Mutating a nanobody against a bacterial 8-oxo-dGTP diphosphatase

A surface that mixes charged groups with aromatic and aliphatic side chains poses an awkward chemical problem. Covering its nonpolar parts is favorable, but stripping water from the charges beside them has a cost. The site considered here, on a bacterial 8-oxo-dGTP diphosphatase, was such a surface. All structures below were computed, and every outcome reflects a predicted interface score rather than a measured affinity.

Target sequence: MNTLVVTAALIAKGGRLLVAQRESKDDWGLYWEFPGGKMEEDEGPEECIKRELQEELGINVEIEGIRQAVFKRYKGFNILLLAYKCRIKDGIPRAVGCREVKWVKQEELKDLQMPPADEEIRERILQEGLWDLDVA

Starting nanobody: DVQLVESGGGLVQAGGSLGLSCAASGTSFSGMLVGWYRQAPGKQREMVATSTSNGKTNYADSAKGRFTISRDNAKNTVYLQMNSLKPEDTAVYYCNYWDEAAEYVDNKYWGQGTQVTVSS

The predicted pose of the binder on its target:
């Protein structure tokens, strides 16, 4: 049984968290997510997150550590989602490979329509507060 | 094999209403994201409405307030009630069902589509 590794970036600035909206044509169209994606063959998780953020948002990031690991069982496969705390090293986030990007406060975050794995990450952040991401 | 059959399409006057349904066989909607997408000729397919396994709904701005998605897990059927139809709603409407992790795997299913035509 295969376990797919998926990455997500938790990027906080000024008490806000960076989220991206999927394009209407895509699976989960118009849902909001933490930027990231599936790890490809021959790359590590940190390489994956750097590649995905450049592709989706046009930014370079520095990884500050893993914040959360989410394991999900599905029929025929598993997903290991690795949520990394990241800092923008270069660039300003733009919607290059997604429909929209925005910086959201905790109140707005709780009301976003997100896929279930992202909801689990969001729930942990809401319990622990954005403060730990911004100042740690 | 999973099969999805859309029905309820047709010709309707602007301002009218139309109800679409999509019945699934070979799978269960329980635990699945279900949705309606549409595609007009020469345009990209676009999301219209989705319903998660726990019943949360999401709508495109063009559908909000006019369209309602609902699901009946016991009948393995998803519905799209379309009110206040406009000529710009003319498209082939597709239902689809995904495992909620469908982004990461090829485990998504599409119907053949049903034509909706809205005359002025």
């Amino acid at each position: 049984m295969n376990t797919l590794v998926v990455t997500a970036a938790l990027i906080a600035k000024g008490g806000r968290l960076l989220v991206a909206q999927r394009e209407s044509k895509d699976d989960w169209g118009l849902y909001w997510e933490f930027p990231g994606g599936k790890m490809e063959e021959d790359e590590g998780p940190e390489e994956c997150i750097k590649r995905e953020l450049q592709e989706e948002l046009g930014i370079n990031v520095e990884i500050e550590g893993i914040r959360q690991a989410v394991f999900k069982r599905y029929k025929g496969f598993n997903i290991l989602l690795l949520a990394y705390k990241c800092r923008i090293k270069d660039g300003i986030p733009r919607a290059v490979g997604c429909r929209e990007v925005k910086w959201v406060k905790q109140e707005e975050l709780k009301d976003l329509q997100m896929p279930p794995a992202d909801e689990e990450i969001r729930e942990r952040i809401l319990q622990e507060g954005l403060w730990d991401l911004d100042v740690a | 094999d999973v099969q999805l059959v859309e029905s309820g399409g047709g010709l309707v006057q602007a301002g009218g209403s139309l109800g679409l349904s999509c019945a699934a066989s070979g799978t269960s909607f329980s635990g699945m994201l279900v949705g309606w997408y549409r595609q007009a000729p020469g345009k990209q397919r676009e999301m219209v409405a989705t319903s998660t396994s726990n019943g949360k709904t999401n709508y495109a701005d063009s559908a909000k307030g006019r369209f309602t998605i609902s699901r009946d897990n016991a009948k393995n059927t998803v519905y799209l009630q379309m009110n206040s139809l406009k000529p710009e709603d003319t498209a082939v409407y597709y239902c689809n069902y995904w495992d909620e992790a469908a982004e990461y795997v090829d485990n998504k299913y599409w119907g053949q589509g049903t034509q909706v035509t809205v005359s002025s």

Numbering runs sequentially along each chain and follows no antibody scheme. All mutations were made in the nanobody, and each trial was compared with the working design, the best sequence up to that point.

The first trial made Val105→Trp in CDR3, where the valine rested against target Phe77. Predicted affinity fell, and the valine stayed. The tryptophan touched target Leu4 as well as Phe77, so the contacts alone did not explain the loss.

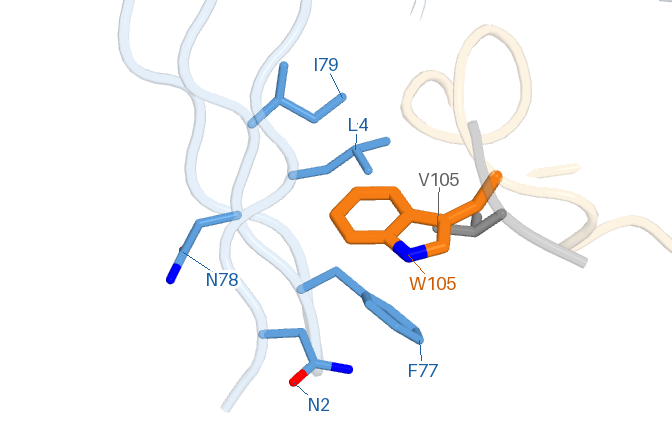
Val105→Trp near target Leu4, Phe77 and Ile79, with the old side chain gray, the new one orange and target residues blue. Dashes in these pictures mark polar contacts in a single prediction; a bond that most other predictions lack is treated as absent in the text.

The second trial paired Asp99→Glu with Glu100→Asp in CDR3. Asp99 had no persistent partner, while Glu100 lay against target Trp28 and Pro116 and hydrogen-bonded to Trp28 through its backbone. The pair was predicted to be tolerated, with no real gain, and was not kept. Glu99 reached target Lys75, whereas the shorter Asp100 only grazed the target, so a gain and a loss may have cancelled.

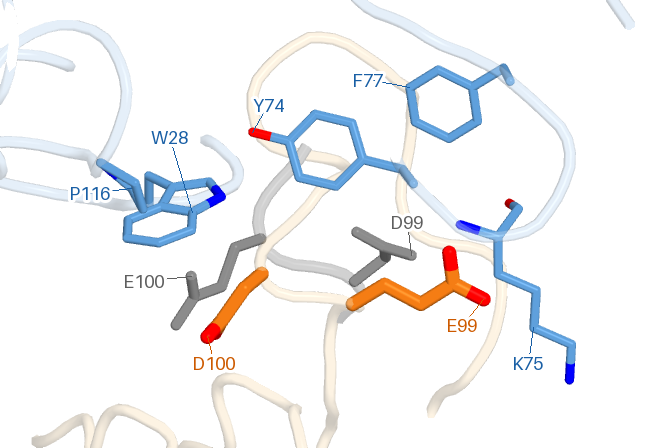
Asp99→Glu and Glu100→Asp with target Trp28, Tyr74, Lys75 and Pro116.

Next came Asn58→Leu in CDR2, replacing an amide that lay against target Tyr31 and Gln113. This mutation was predicted to strengthen binding and entered the working design. Leucine kept both neighbors and added target Leu30. The backbone of binder Thr57 gained a hydrogen bond to target Gln113, although binder Glu100 lost its bond to target Trp28. A nonpolar side chain probably suited this patch because it could be buried without the cost of dehydrating an amide.

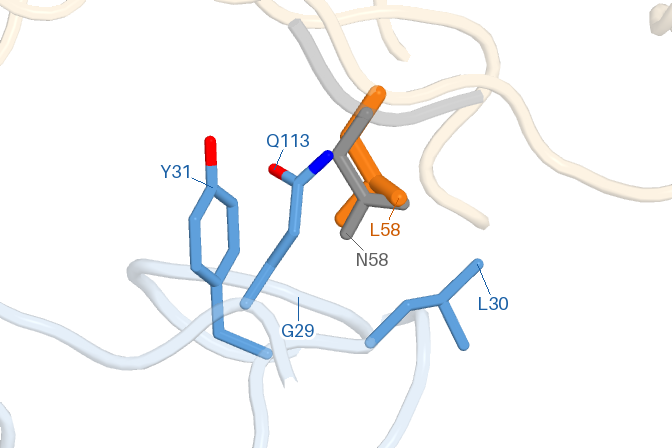
Asn58→Leu beside target Leu30, Tyr31 and Gln113.

The fourth trial, Lys108→Ser, changed a CDR3 residue that formed a salt bridge with target Asp27. Predicted affinity was essentially unchanged, and lysine was retained. Serine hydrogen-bonded to the same aspartate, suggesting that one polar interaction could stand in for the other.

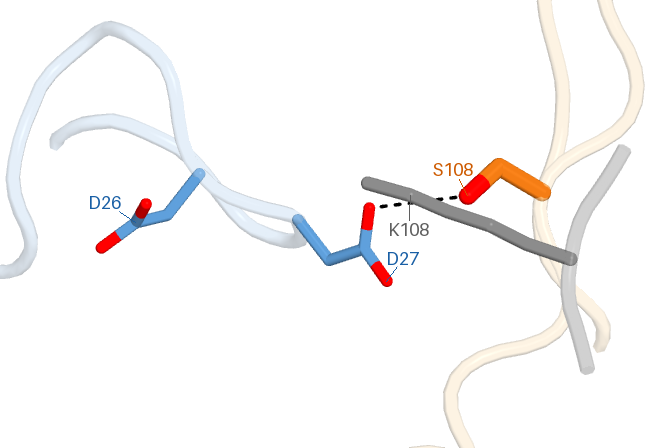
Lys108→Ser next to target Asp26 and Asp27.

The fifth trial combined Ala102→Ser and Glu103→Lys in CDR3. Ala102 had no lasting contact, while Glu103 touched target Trp28 and Pro115 and sat near the target's acidic Glu33 and Asp118. The variant was superior by the score, and both mutations were carried forward. Ser102 hydrogen-bonded to Trp28, and Lys103 preserved the packing while forming salt bridges with both acids. Turning repulsion into attraction was a plausible cause, but its share could not be separated from that of the serine.

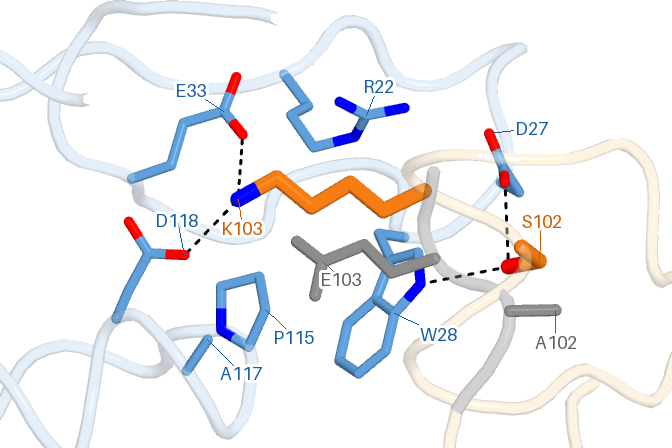
Ala102→Ser and Glu103→Lys among target Trp28, Glu33, Pro115 and Asp118.

Ala101→Lys and Ser102→Pro followed in the same loop. The alanine sat against target Tyr74 and Phe77, and the serine held its hydrogen bond to target Trp28. Together the mutations were predicted to be damaging, and they were dropped. Lys101 still met both rings, but proline, which has no hydroxyl, merely brushed Trp28. Binder Tyr104 also lost a backbone hydrogen bond to target Lys38, so proline's restricted backbone may have disturbed the loop, although the lysine could also have contributed.

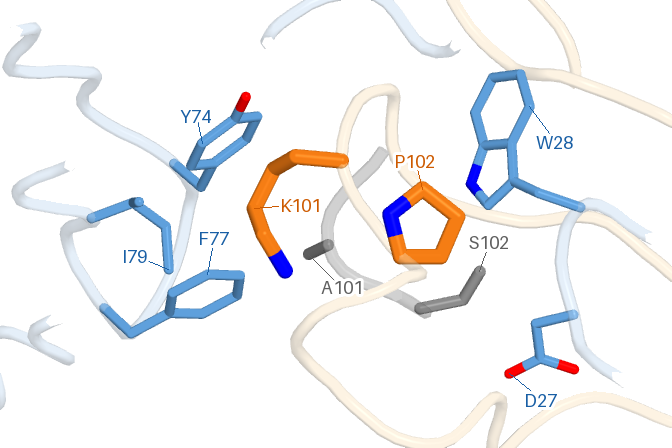
Ala101→Lys and Ser102→Pro with target Trp28, Tyr74 and Phe77.

The seventh trial exchanged two CDR3 aromatics through Trp98→Glu and Tyr104→Arg. Trp98 leaned on target Trp28, while Tyr104 covered target Val6 and Ile79 and bonded to target Lys38 through its backbone. Predicted affinity fell sharply, leaving the working design as it was. Glu98 hydrogen-bonded to the Trp28 backbone but lay beside the like charge of target Asp27. Arg104 left the hydrophobic patch for salt bridges with target Glu33 and Glu56, close to the target's positive Arg22. The new polar bonds apparently could not repay the lost packing and added repulsion.

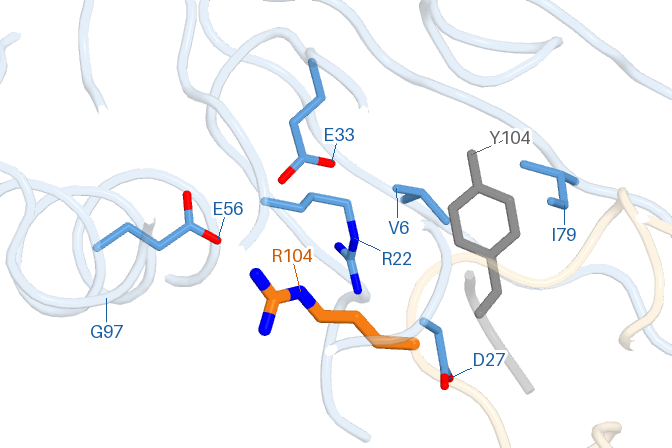
Tyr104→Arg with target Val6, Arg22, Glu33, Glu56 and Ile79.

In the eighth trial, Thr57→Asn altered the CDR2 residue whose backbone bonded to target Gln113. The score was about level, and threonine remained. Asparagine made only glancing contact with Gln113, while binder Thr52 settled against target Tyr31, perhaps in compensation.

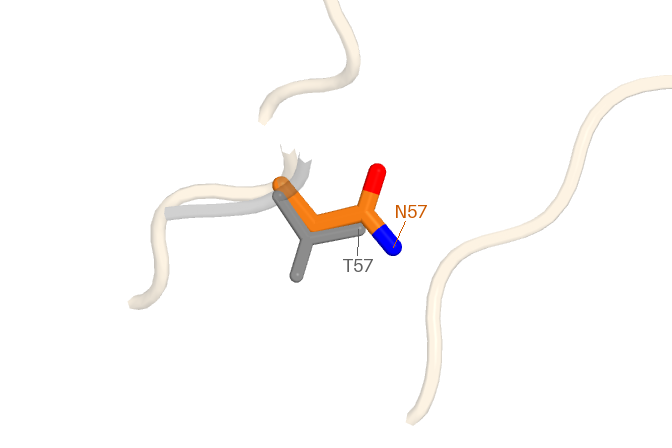
Thr57→Asn, with no target residue near enough to be drawn.

The ninth trial joined Val105→Asp to Lys108→Ser, at positions touching target Phe77 and Asp27, respectively. The result was inferior by the score and was set aside. Asp105 had no stable contact, and Ser108 scarcely reached Asp27. Because the serine alone had been tolerated in an earlier design, the likelier cause was the aspartate, a poor partner for a phenyl ring.

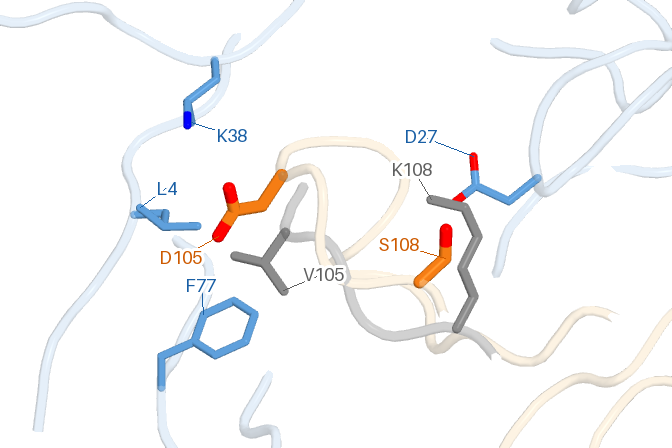
Val105→Asp and Lys108→Ser with target Leu4, Asp27, Lys38 and Phe77.

The tenth trial made Phe29→Leu in CDR1 and Trp98→Leu in CDR3. Phe29 had no regular contact with the target, and Trp98 lay on target Trp28. The pair was predicted to be advantageous and became part of the working design. Leu29 likewise stayed off the interface, and Leu98 touched target Asp27. Elsewhere, binder Glu100 parted from target Tyr74, and binder Tyr104 lost its backbone bond to target Lys38. These contacts did not account for the gain, and neither mutation was tested alone.

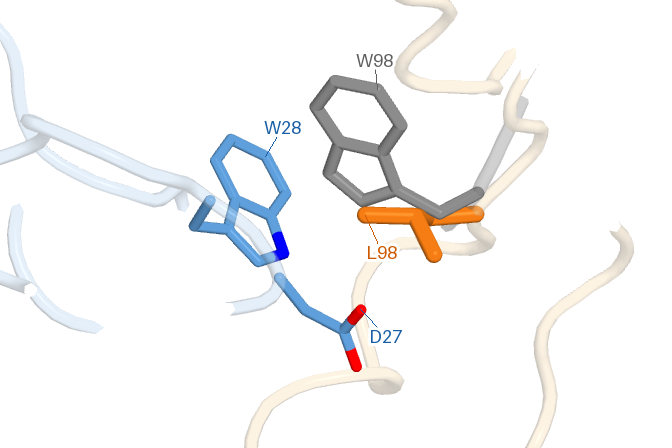
Trp98→Leu beside target Asp27 and Trp28.

Leu33→Phe in CDR1 was then tried with Leu58→Ile. Leu33 touched target Trp28, and Leu58 lay across target Leu30, Tyr31 and Gln113. This combination was predicted to weaken binding greatly, so both leucines stayed. Ile58 kept the same partners, and Phe33 added target Tyr31 and Pro116. However, hydrogen bonds were lost from binder Tyr37, Met47 and Thr57 to target Asp26, Ser24 and Gln113, respectively. The larger ring or the different branching may have shifted how the whole nanobody sat.

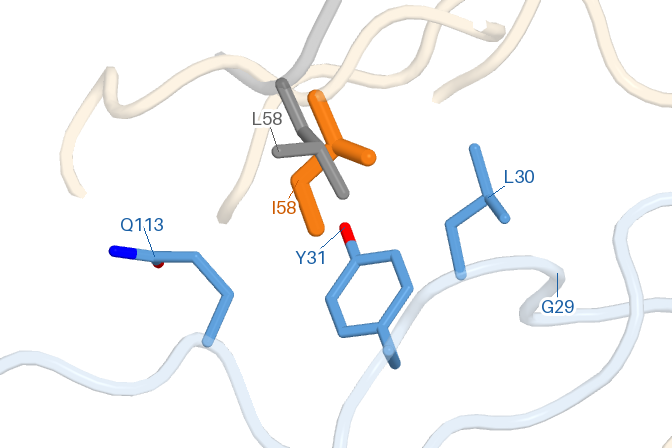
Leu58→Ile against target Leu30, Tyr31 and Gln113.

The twelfth trial brought Lys56→Thr and Leu58→Glu into CDR2. Lys56 was near the like charge of target Arg122, and Leu58 occupied its patch on target Leu30, Tyr31 and Gln113. The variant was far inferior by the score and was discarded. Thr56 escaped the repulsion but hardly touched the target, and Glu58 retained only Tyr31. The cost of placing a carboxylate on a largely nonpolar patch probably outweighed any electrostatic relief.

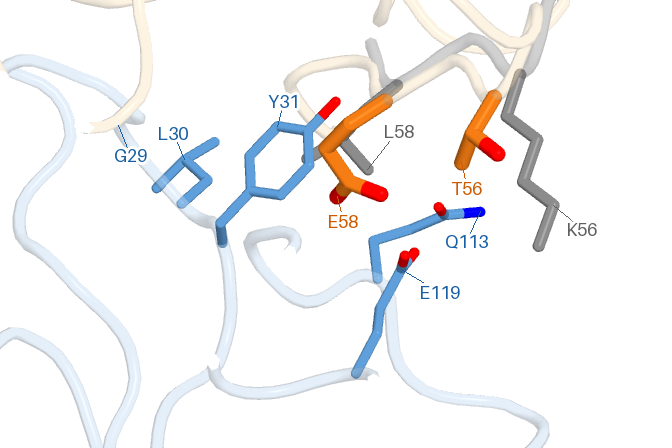
Lys56→Thr and Leu58→Glu with target Leu30, Tyr31, Gln113 and Glu119.

The thirteenth trial coupled Leu58→Phe, on that same patch, with Tyr104→Ser. By then the tyrosine lay against target Val6, Ile79 and Ala117. A large fall in predicted affinity followed, and neither mutation was kept. Phe58 held the leucine's partners, but Ser104 lost the tyrosine's and only skimmed target Asp27. Binder Thr57 and Ser102 also lost their earlier hydrogen bonds, though the serine gained one through its backbone. Uncovering the hydrophobic surface beneath the tyrosine was a likely contributor.

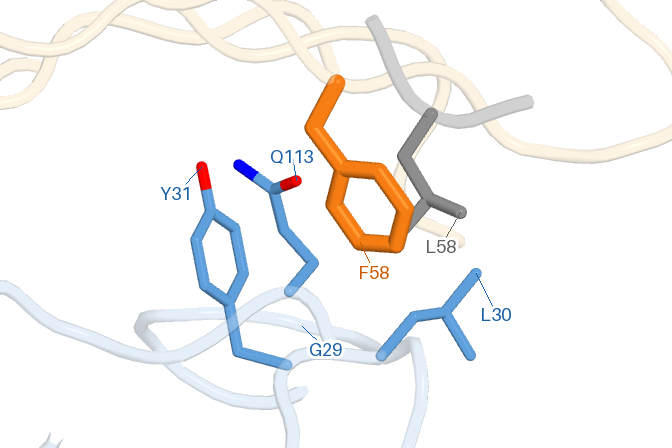
Leu58→Phe near target Leu30, Tyr31 and Gln113.

Leu33→Tyr and Leu98→Glu came next, replacing leucines that touched target Trp28 and Asp27, respectively. They were predicted to be severely damaging, and the working design stood. Tyr33 contacted target Trp28 and Tyr31 and hydrogen-bonded to the Trp28 backbone, while Glu98 again put a negative charge beside Asp27. Repulsion was a reasonable explanation, but so was excess bulk at binder position 33, where phenylalanine had also accompanied a large loss.

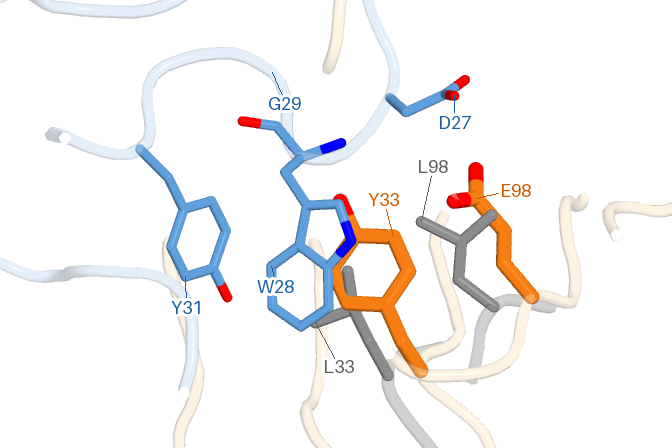
Leu33→Tyr and Leu98→Glu with target Asp27, Trp28 and Tyr31.

The fifteenth trial made Leu98→Lys, next to target Asp27, and Tyr104→Gly, over target Val6, Ile79 and Ala117. Predicted affinity fell steeply, and the pair was not adopted. Lys98 touched target Asp27 and Trp28 without forming a salt bridge. Gly104 made only faint contact with target Arg22, and binder Ser102 and Lys103 lost their respective contacts with target Trp28 and Pro115. Removing the ring may have both vacated the patch and loosened the loop, though the lysine's part remained unknown.

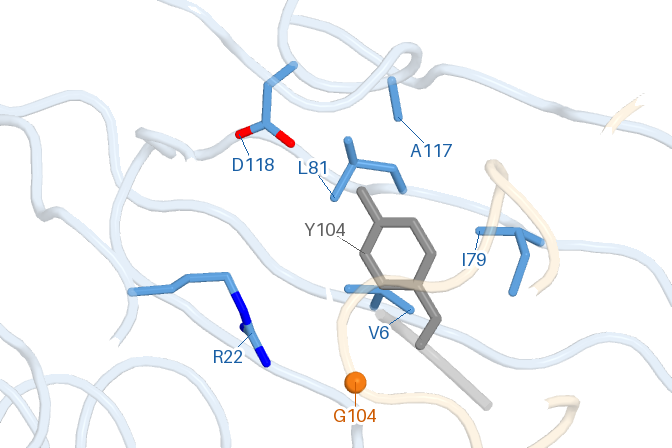
Tyr104→Gly among target Val6, Arg22, Ile79 and Ala117.

The sixteenth trial combined Leu58→Tyr, at the patch around target Leu30, with Tyr104→Asn, at the patch around target Ile79. The mutations were predicted to weaken binding and were left out. Tyr58 kept the leucine's neighbors and hydrogen-bonded to the Leu30 backbone, but binder Thr57 lost its bond to target Gln113. Asn104 touched only target Val6, suggesting that a small amide replaced too little of the ring's packing.

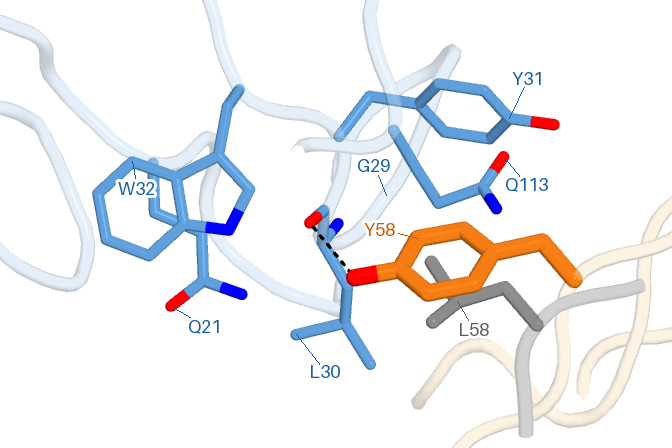
Leu58→Tyr beside target Leu30, Tyr31 and Gln113.

The best design overall was the one from the tenth trial, carrying Phe29→Leu, Asn58→Leu, Trp98→Leu, Ala102→Ser and Glu103→Lys. It was far superior to the starting nanobody by the score, and its interface was predicted with confidence.

Final sequence: DVQLVESGGGLVQAGGSLGLSCAASGTSLSGMLVGWYRQAPGKQREMVATSTSNGKTLYADSAKGRFTISRDNAKNTVYLQMNSLKPEDTAVYYCNYLDEASKYVDNKYWGQGTQVTVSS

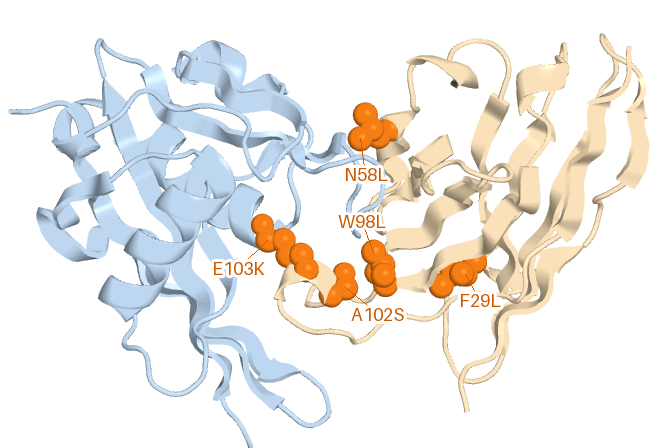
The whole final complex, with the target pale blue, the binder pale orange and side chains that differ from the start as orange spheres.

Taken together, the predictions favored a binder that covered the target's nonpolar patches and complemented its acids. That meant leucine at position 58 against target Leu30 and Tyr31, tyrosine at 104 over target Val6, Ile79 and Ala117, and compact nonpolar residues at 101 and 105 beside target Phe77. Lysine at 103, facing target Glu33 and Asp118, was favored together with serine at 102, bonded to target Trp28. Leucines at 33 and 98 suited the target loop bearing Asp27 and Trp28, while framework residues Tyr37, Arg45 and Met47 held that loop's backbone with hydrogen bonds. Positions 57, 99, 100 and 108 tolerated the polar replacements tried.

The predictions disfavored tryptophan at 105, as well as designs with an acid at 58, 98 or 105, an aromatic ring at 33, proline at 102, or a small or charged residue at 104. All but the first of these warnings came from paired mutations and were therefore less certain. Extra contacts alone did not ensure a gain in predicted affinity: the favored side chains matched their neighbors in size, polarity and charge.